The binder covers a broad patch of ribosomal protein S18 acetylase RimI from Rhodobacterales, where helices, strands and loops present aromatic and aliphatic side chains among several arginines. All structures and binding outcomes here come from computation, not measurement.

Target sequence: MTAAIRPATRDDAPALAEAQVAAWHATYPGMVPPPMLEAMTVARRAPLWVRILEAGQSVTLVSEAGGLTGFVSVGAQRTERHKATYAGEIYALYIHPEAQGQGHGAALMRAGAARLRAAGHGAASLWVMSGNARARRFYEHLGGALLEEQTVPVEGGSFDEVAYGWRDLSPLAGK

Starting binder: MRLRKDDGEIDVEEILRSLVDFPEGDPRVDLRRAVSDFDLSREEFEELYREFLKLLREYYGAS

Co-folded model of the target and the binder:
């Protein structure tokens, strides 16, 4: 059924960290170098979430069904070459592995798009791992257009990602 | 395109501050996304990366 969507509060920081860490460890083995995965822990992420929420420079929305099942974070575009067309950016979308496939991702994307539009951003882009076929299909079904690919050398290997864009967030926000 | 200019269109500090406000995962990836459209030498990128790590430590602390 439909998940309840609400803004995150500072008290959500441990649950946000847990959901992000769980999603990373369920999804990214074999896609990101082991040192990057090993660094993704609740102990390291929870303090970052406290500061992210205190800074107030992004909007984080959570989905709930009994407990926190996922989140989306959105804000102003940070990739310089995307700014001219995509003033907004979807920074993160993570669904707890146990809650996947239940419409929470679509609900979060809809709510995030609405918040981007309310902030004056009519278009947005995001980055997703090249090898994350499930997420890429999901974004394409929501109307995202493939923009580009990027490979970043990192310790222990490389980080291979692609960008998707929505030139008009209205359809996503209104569904 | 150089990031540091006296009449600059893009402020390096502003770019780094925006990244500090939402560290997504790996700092090198975050920085590369932000500055990939600029014509930076390898040495210039590594200098920015070191500055970014310094700001992350100042903002979030070492532990």
């Amino acid at each position: 059924m439909t998940a309840a969507i609400r803004p995150a509060t500072r008290d959500d920081a441990p649950a946000l960290a847990e959901a992000q860490v769980a999603a990373w460890h369920a999804t990214y083995p074999g896609m990101v170098p082991p040192p990057m995965l090993e660094a993704m822990t609740v102990a390291r992420r929870a303090p970052l979430w406290v500061r992210i929420l205190e800074a107030g420079q992004s909007v984080t929305l959570v989905s709930e069904a009994g407990g926190l099942t996922g989140f989306v974070s959105v804000g102003a575009q940070r990739t310089e070459r995307h700014k001219a067309t995509y003033a907004g950016e979807i920074y993160a979308l993570y669904i707890h592995p146990e809650a996947q496939g239940q419409g929470h991702g679509a609900a979060l994307m809809r709510a995030g798009a609405a918040r981007l539009r309310a902030a004056g951003h009519g278009a947005a882009s995001l980055w997703v791992m090249s090898g994350n076929a499930r997420a890429r299909r999901f974004y394409e079904h929501l109307g995202g257009a493939l923009l580009e690919e990027q490979t970043v050398p990192v310790e222990g290997g490389s980080f291979d990602e692609v960008a998707y864009g929505w030139r008009d967030l209205s359809p996503l926000a209104g569904k | 395109m150089r990031l540091r200019k006296d009449d600059g269109e893009i402020d390096v500090e502003e770019i780094l501050r925006s990244l500090v406000d939402f560290p997504e995962g790996d700092p090198r990836v975050d920085l590369r996304r932000a500055v990939s459209d600029f014509d930076l030498s390898r040495e210039e990128f590594e200098e920015l990366y070191r500055e970014f790590l310094k700001l992350l430590r100042e903002y979030y602390g070492a532990s």

Each round mutates the current lead, initially the starting binder, and is judged against it.

## Round 1

The binder's Phe22 nestles among the target's Trp49, Ile52 and Tyr91, Glu24 grazes the surface, and Arg32 touches target Val152. Is the Phe22Asn, Glu24Gln, Arg32Phe variant predicted to bind worse than the starting binder?

No, better, and it becomes the current lead. Asn22 hydrogen-bonds to target Tyr91, Gln24 to Arg45, Ser58 and Ser73, and Phe32 lies across Gln150, Val152 and Pro153. Neutral amides may suit the pocket's hydroxyls, and a ring the largely nonpolar patch, but no single mutation can be credited.

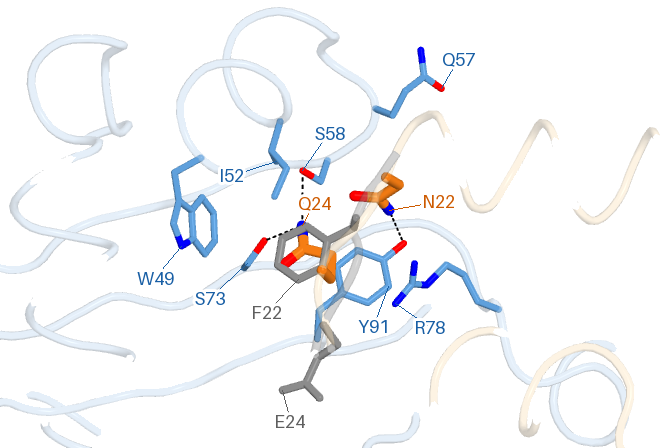
Phe22Asn and Glu24Gln near target Trp49, Ser73 and Tyr91, with old side chains gray, new ones orange and target residues blue. Throughout, dashed lines are the polar contacts of just the one model drawn; a bond that most other predictions lack is treated as absent in the text.

## Round 2

Neither Lys5 nor Arg57 of the binder steadily touches the target. How is predicted binding affected by Lys5Ala with Arg57Glu?

Negatively, so both are dropped. The new residues also make no steady contact, leaving the loss without a clear explanation.

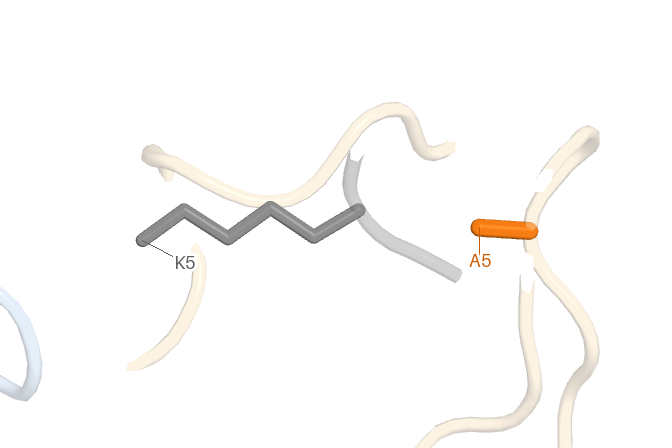
Lys5Ala, with the old binder overlaid on the new pose and no target residue near enough to draw.

## Round 3

The binder's Asp37 rests against target Arg81, and Phe38 brushes Glu80. Would Asp37Ala with Phe38Trp be a predicted gain or loss?

Neither, and the current lead stays. Ala37 still meets target Arg81, while Trp38 leans more fully on Glu80. This edge seems tolerant.

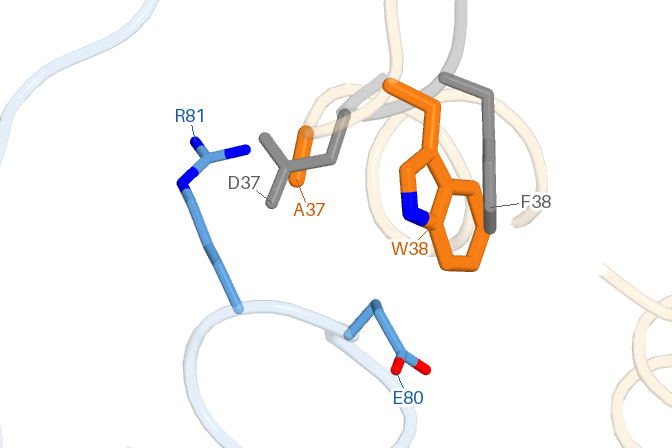
Asp37Ala and Phe38Trp beside target Glu80 and Arg81.

## Round 4

The binder's Leu19 lies against target Arg78, and Arg28 against Val154. True or false: Leu19Ala with Arg28Ala would cost predicted binding.

True, heavily, and the pair is rejected. No reliable complex emerges. Alanine is probably too short to preserve one or both contacts.

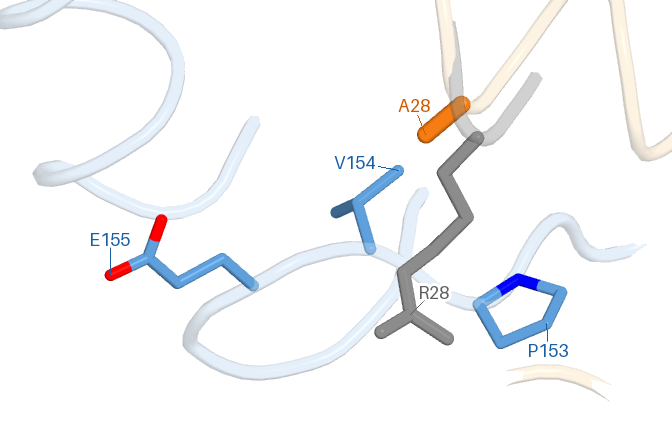
Arg28Ala near target Pro153, Val154 and Glu155.

## Round 5

The binder's Asp26 only skims target Met36, and Gly61 has no lasting contact. Is the binder predicted to bind better with Asp26Pro and Gly61Asn?

Yes, and this becomes the current lead. Pro26 meets target Trp24, while Asn61 stays off the interface. Proline may stiffen the loop and suit its nonpolar neighbors better than a charge, though its contribution is not isolated.

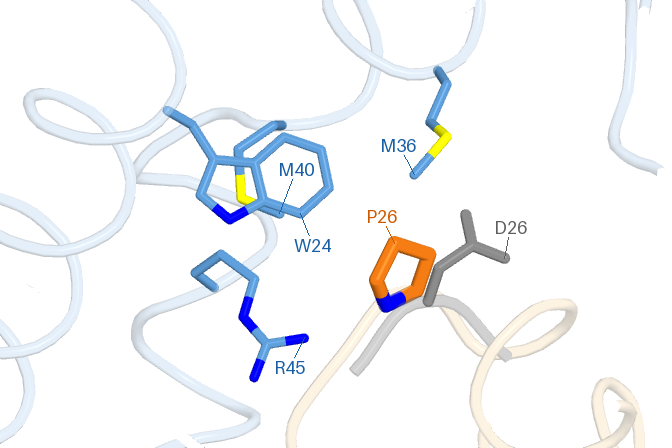
Asp26Pro near target Trp24, Met36 and Met40.

## Round 6

The binder's Asp21 and Asp37 form salt bridges with target Arg51 and Arg81, respectively. Do Asp21Arg and Asp37Asn damage predicted binding?

They don't; it holds steady, and the current lead remains. Arg21 touches target Gln57 and Asn37 touches Arg81. Both bridges vanish, suggesting that neither is essential.

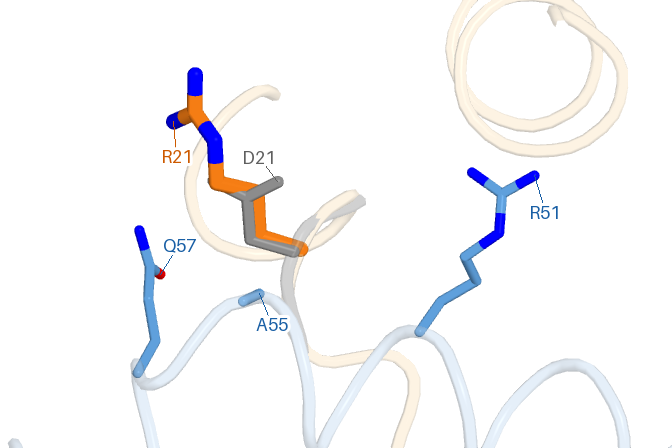
Asp21Arg near target Arg51, Ala55 and Gln57.

## Round 7

The binder's Val29 contacts target Phe159, while Arg33 lies against Trp127 and pairs with Glu161. Is the Val29Ile, Arg33Glu variant predicted to bind worse than the current lead?

Yes, and it is discarded. The binder shifts, bringing Ile29 to target Val152 and Pro153, and Glu33 to Glu80. Reversing a charge that faces target Glu161 is a plausible cause, though Ile29 may contribute.

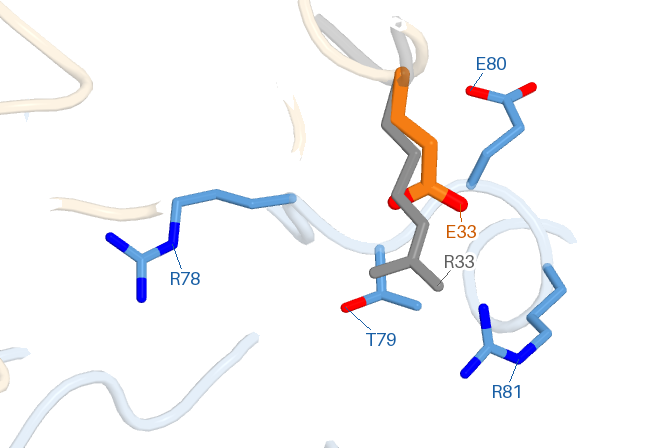
Arg33Glu near target Arg78, Glu80 and Arg81, with the old binder overlaid on the new pose.

## Round 8

The binder's Gln24 hydrogen-bonds to target Gln20, Arg45 and Ser73, Val29 touches Phe159, and Ala34 grazes Arg78. How do Gln24Trp, Val29Ile and Ala34Val affect predicted binding?

Very negatively, and none is kept. The binder has no dependable placement. All three add bulk, and tryptophan may crowd the pocket that glutamine fits.

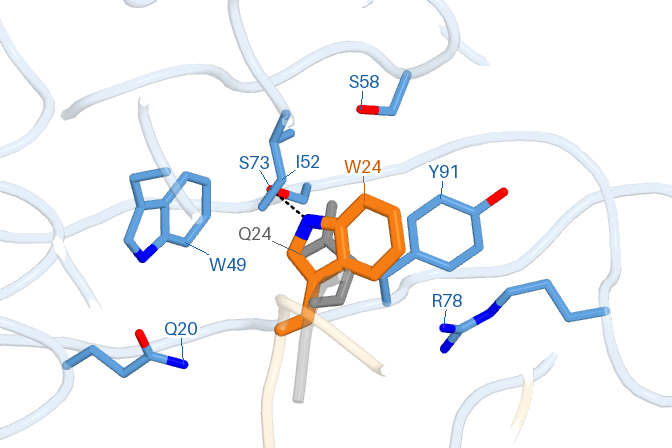
Gln24Trp among target Gln20, Trp49, Ser73 and Tyr91.

## Round 9

The binder's Asp37 pairs with target Arg81, and Tyr60 touches Pro47. Would Asp37His with Tyr60Phe be a predicted gain or loss?

Neither, so the current lead stands. His37 still touches target Arg81 and Phe60 keeps Pro47, suggesting that the acid and the hydroxyl are dispensable.

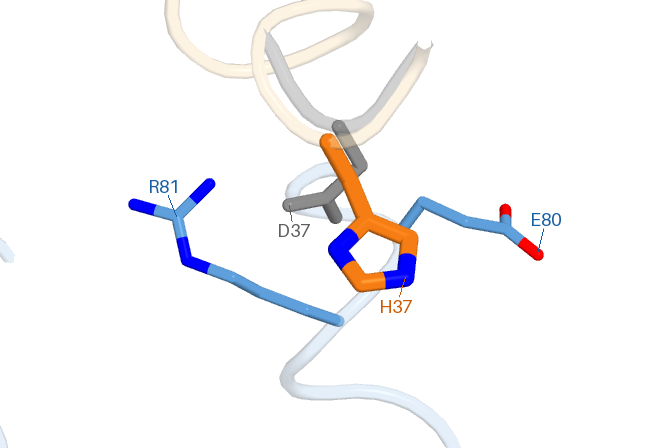
Asp37His beside target Glu80 and Arg81.

## Round 10

The binder's Val20 brushes target Arg51, and Leu53 makes no steady contact. True or false: Val20Ala with Leu53Glu would cost predicted binding.

False; it gains, and the variant becomes the current lead. Neither position adds a contact, so the cause is unclear. Elsewhere, binder Pro26 reaches target Met36, Arg33 hydrogen-bonds to Thr79, and Tyr59 meets Leu48, hinting at an indirect effect.

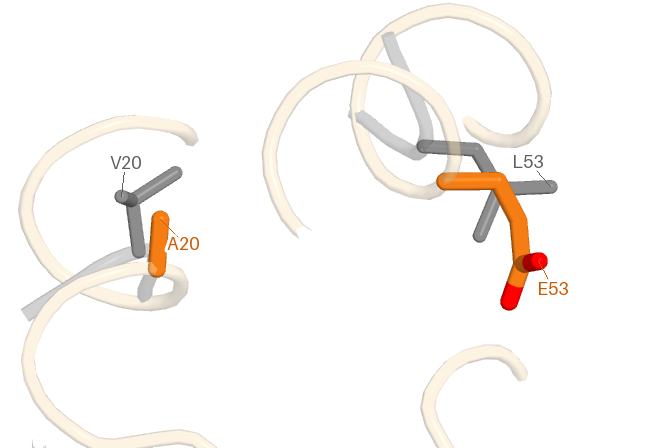
Val20Ala and Leu53Glu, with no target residue near enough to draw.

## Round 11

The binder's Asn22 and Gln24 hydrogen-bond to target Ser58 and Ser73, respectively, while Phe32 covers Val152 and Pro153. Is predicted binding better with Asn22Phe, Gln24Asp and Phe32Arg?

No, far worse, and all are dropped. No credible complex forms. These mutations largely undo round 1, probably disrupting pocket and patch together.

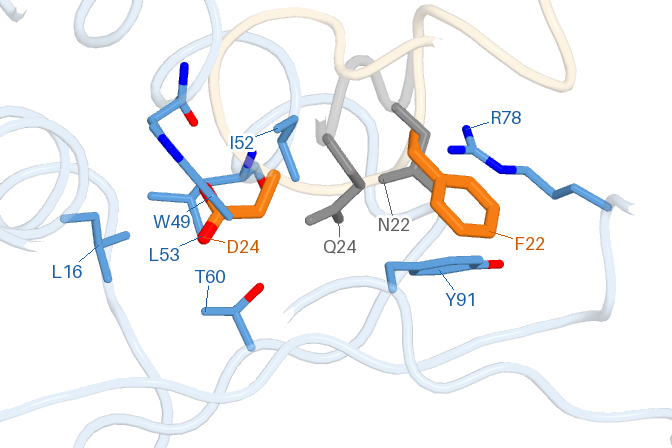
Gln24Asp and Asn22Phe near target Trp49, Arg78 and Tyr91, with the variant overlaid on the earlier pose.

## Round 12

The binder's Asp21 pairs with target Arg51, and Asn22 hydrogen-bonds to Ser58 and Arg78. Do Asp21Ile and Asn22Phe damage predicted binding?

They do, severely, and are rejected. Ile21 touches target Gln57, and Phe22 returns to Trp49, Ile52 and Tyr91, while binder Gln24 loses its bonds to Gln20, Arg45 and Ser73. Since round 6 tolerates losing Asp21, the likelier cause is the ring displacing Gln24.

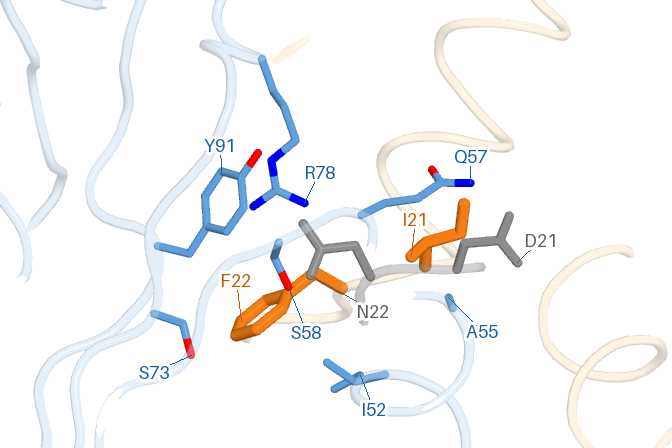
Asn22Phe and Asp21Ile near target Ile52, Gln57 and Tyr91.

## Round 13

The binder's Pro26 touches target Trp24 and Met36, with Asp21 and Asn22 bonded as before. Is the Asp21Ile, Asn22Phe, Pro26Phe variant predicted to bind worse than the current lead?

Yes, far worse, and it is set aside. Phe26 adds target Ala39, but Phe22 again occupies the pocket and binder Gln24 loses Gln20 and Ser73. Extra nonpolar contact apparently cannot compensate.

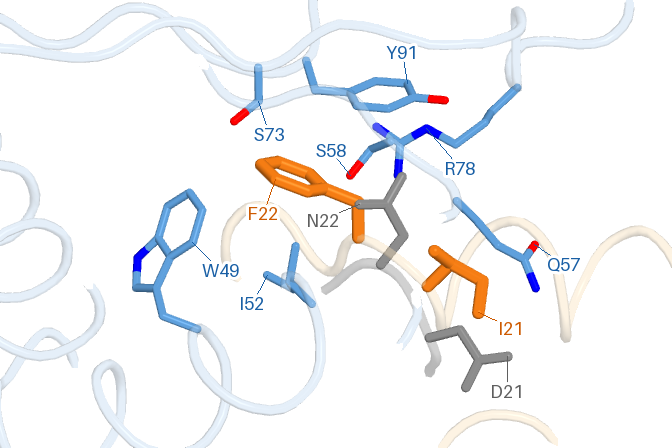
Asn22Phe and Asp21Ile near target Trp49, Ser73 and Tyr91.

## Round 14

The binder's Phe32 covers target Gln150, Val152 and Pro153, while Arg42 has no steady partner. How do Phe32Arg and Arg42Leu affect predicted binding?

Very negatively, so neither is kept. The complex cannot be modelled reliably. Losing the ring is the likelier cause, although Leu42 could disturb the binder itself.

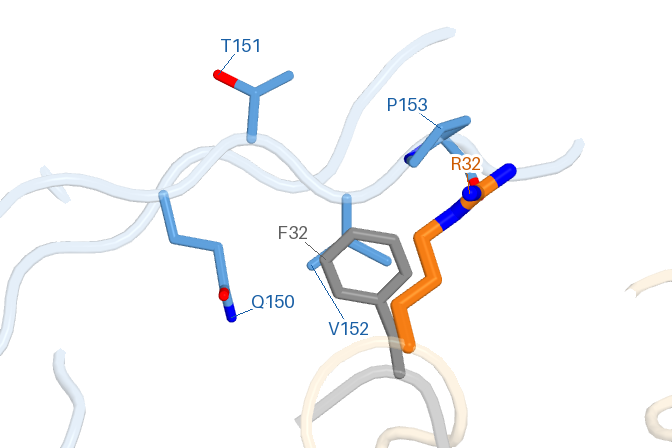
Phe32Arg near target Gln150, Val152 and Pro153, with the variant overlaid on the earlier pose.

## Round 15

The binder's Asp21 pairs with target Arg51, Pro26 touches Trp24 and Met36, and Tyr60 meets Arg44 and Leu48. Would Asp21Leu, Pro26Phe and Tyr60Met be a predicted gain or loss?

A loss, and they are dropped. Leu21 keeps target Ala55, Met60 keeps Leu48, and Phe26 reaches Tyr28, Met40 and Phe159, among others. Binder Asn22 and Gly25 lose hydrogen bonds, so the ring may unsettle the loop.

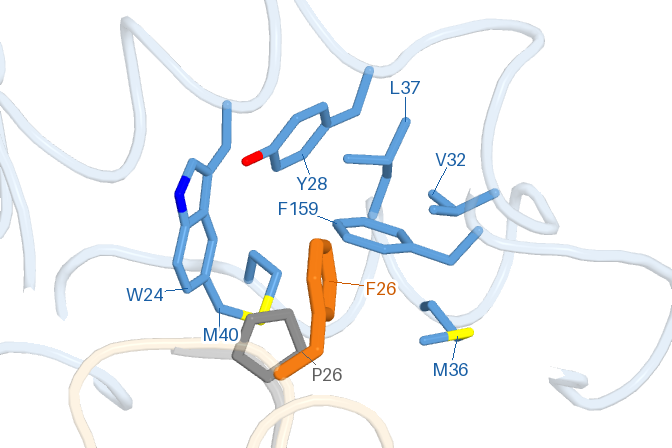
Pro26Phe among target Trp24, Tyr28, Met36 and Phe159.

## Round 16

The binder's Gln24 hydrogen-bonds to target Gln20, Arg45 and Ser73, and Arg33 engages Thr79, Trp127 and Glu161. True or false: Gln24Ser with Arg33Lys would cost predicted binding.

True, a great deal, and both are rejected. No trustworthy pose results. Serine may be too short to span the pocket, and lysine lacks arginine's flat, multiply bonding tip.

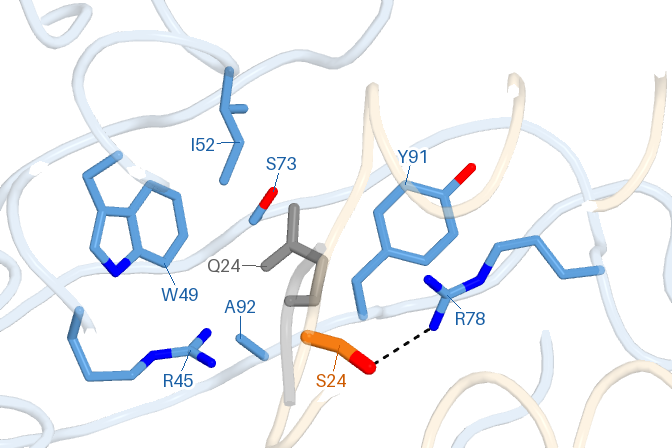
Gln24Ser near target Arg45, Ser73 and Tyr91.

## Round 17

The binder's Phe32 covers target Gln150, Val152 and Pro153, Arg33 pairs with Glu161, and Leu56 grazes Leu48. Is predicted binding better with Phe32Ile, Arg33Lys and Leu56Phe?

No, far worse, and the current lead stays. Lys33 retains target Trp127 and Glu161, and Phe56 rests on Leu48, but Ile32 reaches only Pro153. Reduced coverage and hydrogen bonds lost from the binder's loop may explain the drop.

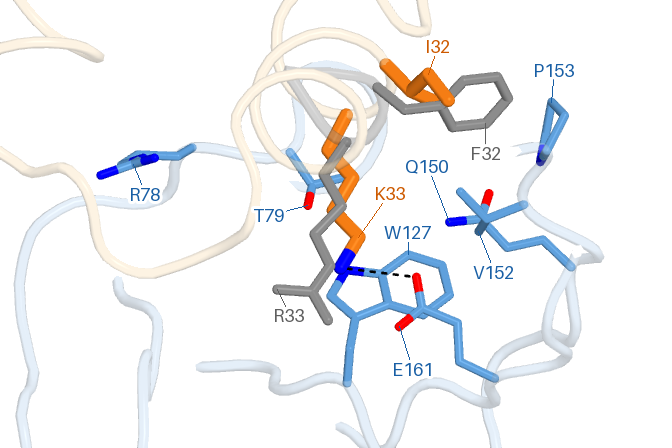
Arg33Lys and Phe32Ile near target Trp127, Pro153 and Glu161.

## Round 18

The binder's Arg33 and Asp37 form salt bridges with target Glu161 and Arg81, respectively. Do Arg33Tyr and Asp37Lys damage predicted binding?

They do, greatly, and are discarded. The binder finds no convincing position. Tyrosine cannot form the bridge to target Glu161, and lysine may repel Arg81, unlike the tolerated, largely neutral replacements for binder Asp37.

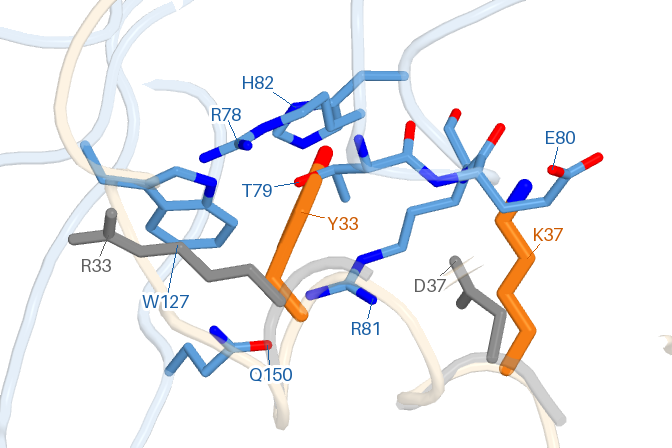
Arg33Tyr and Asp37Lys near target Glu80, Arg81 and Trp127, with the variant overlaid on the earlier pose.

## What the target wants

The best design comes from round 10 and is predicted to bind far better than the start. It carries Val20Ala, Phe22Asn, Glu24Gln, Asp26Pro, Arg32Phe, Leu53Glu and Gly61Asn.

Final binder: MRLRKDDGEIDVEEILRSLADNPQGPPRVDLFRAVSDFDLSREEFEELYREFEKLLREYYNAS

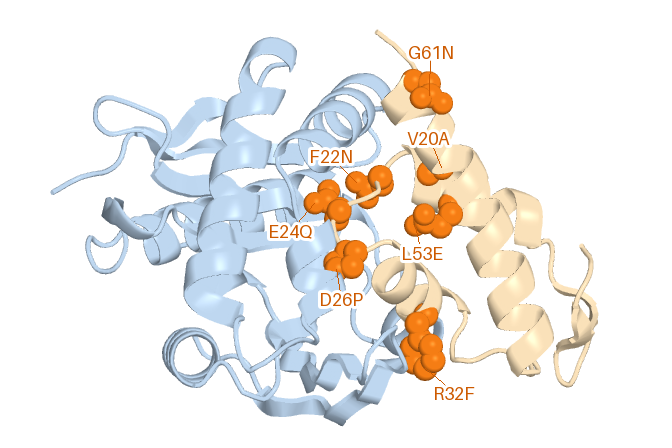
The final complex, with the target pale blue, the binder pale orange and the changed side chains as orange spheres.

The predictions favor a binder loop with neutral amides at 22 and 24, hydrogen-bonding around target Ser58 and Ser73, and a compact proline at 26 against Trp24 and Met36. In the following helix, they favor an aromatic ring at 32 over target Val152 and Pro153, and arginine at 33 beside Trp127 and Glu161. Binder Leu19, Arg28 and Val29 seem worth keeping, while positions 21 and 37 tolerate some substitutions.

Because the mutations come in groups, individual assignments remain inferences. The predictions nonetheless discourage bulky rings at binder positions 22, 24 and 26, shortening Gln24, replacing Phe32 or Arg33, and placing like charges opposite target Glu161 or Arg81.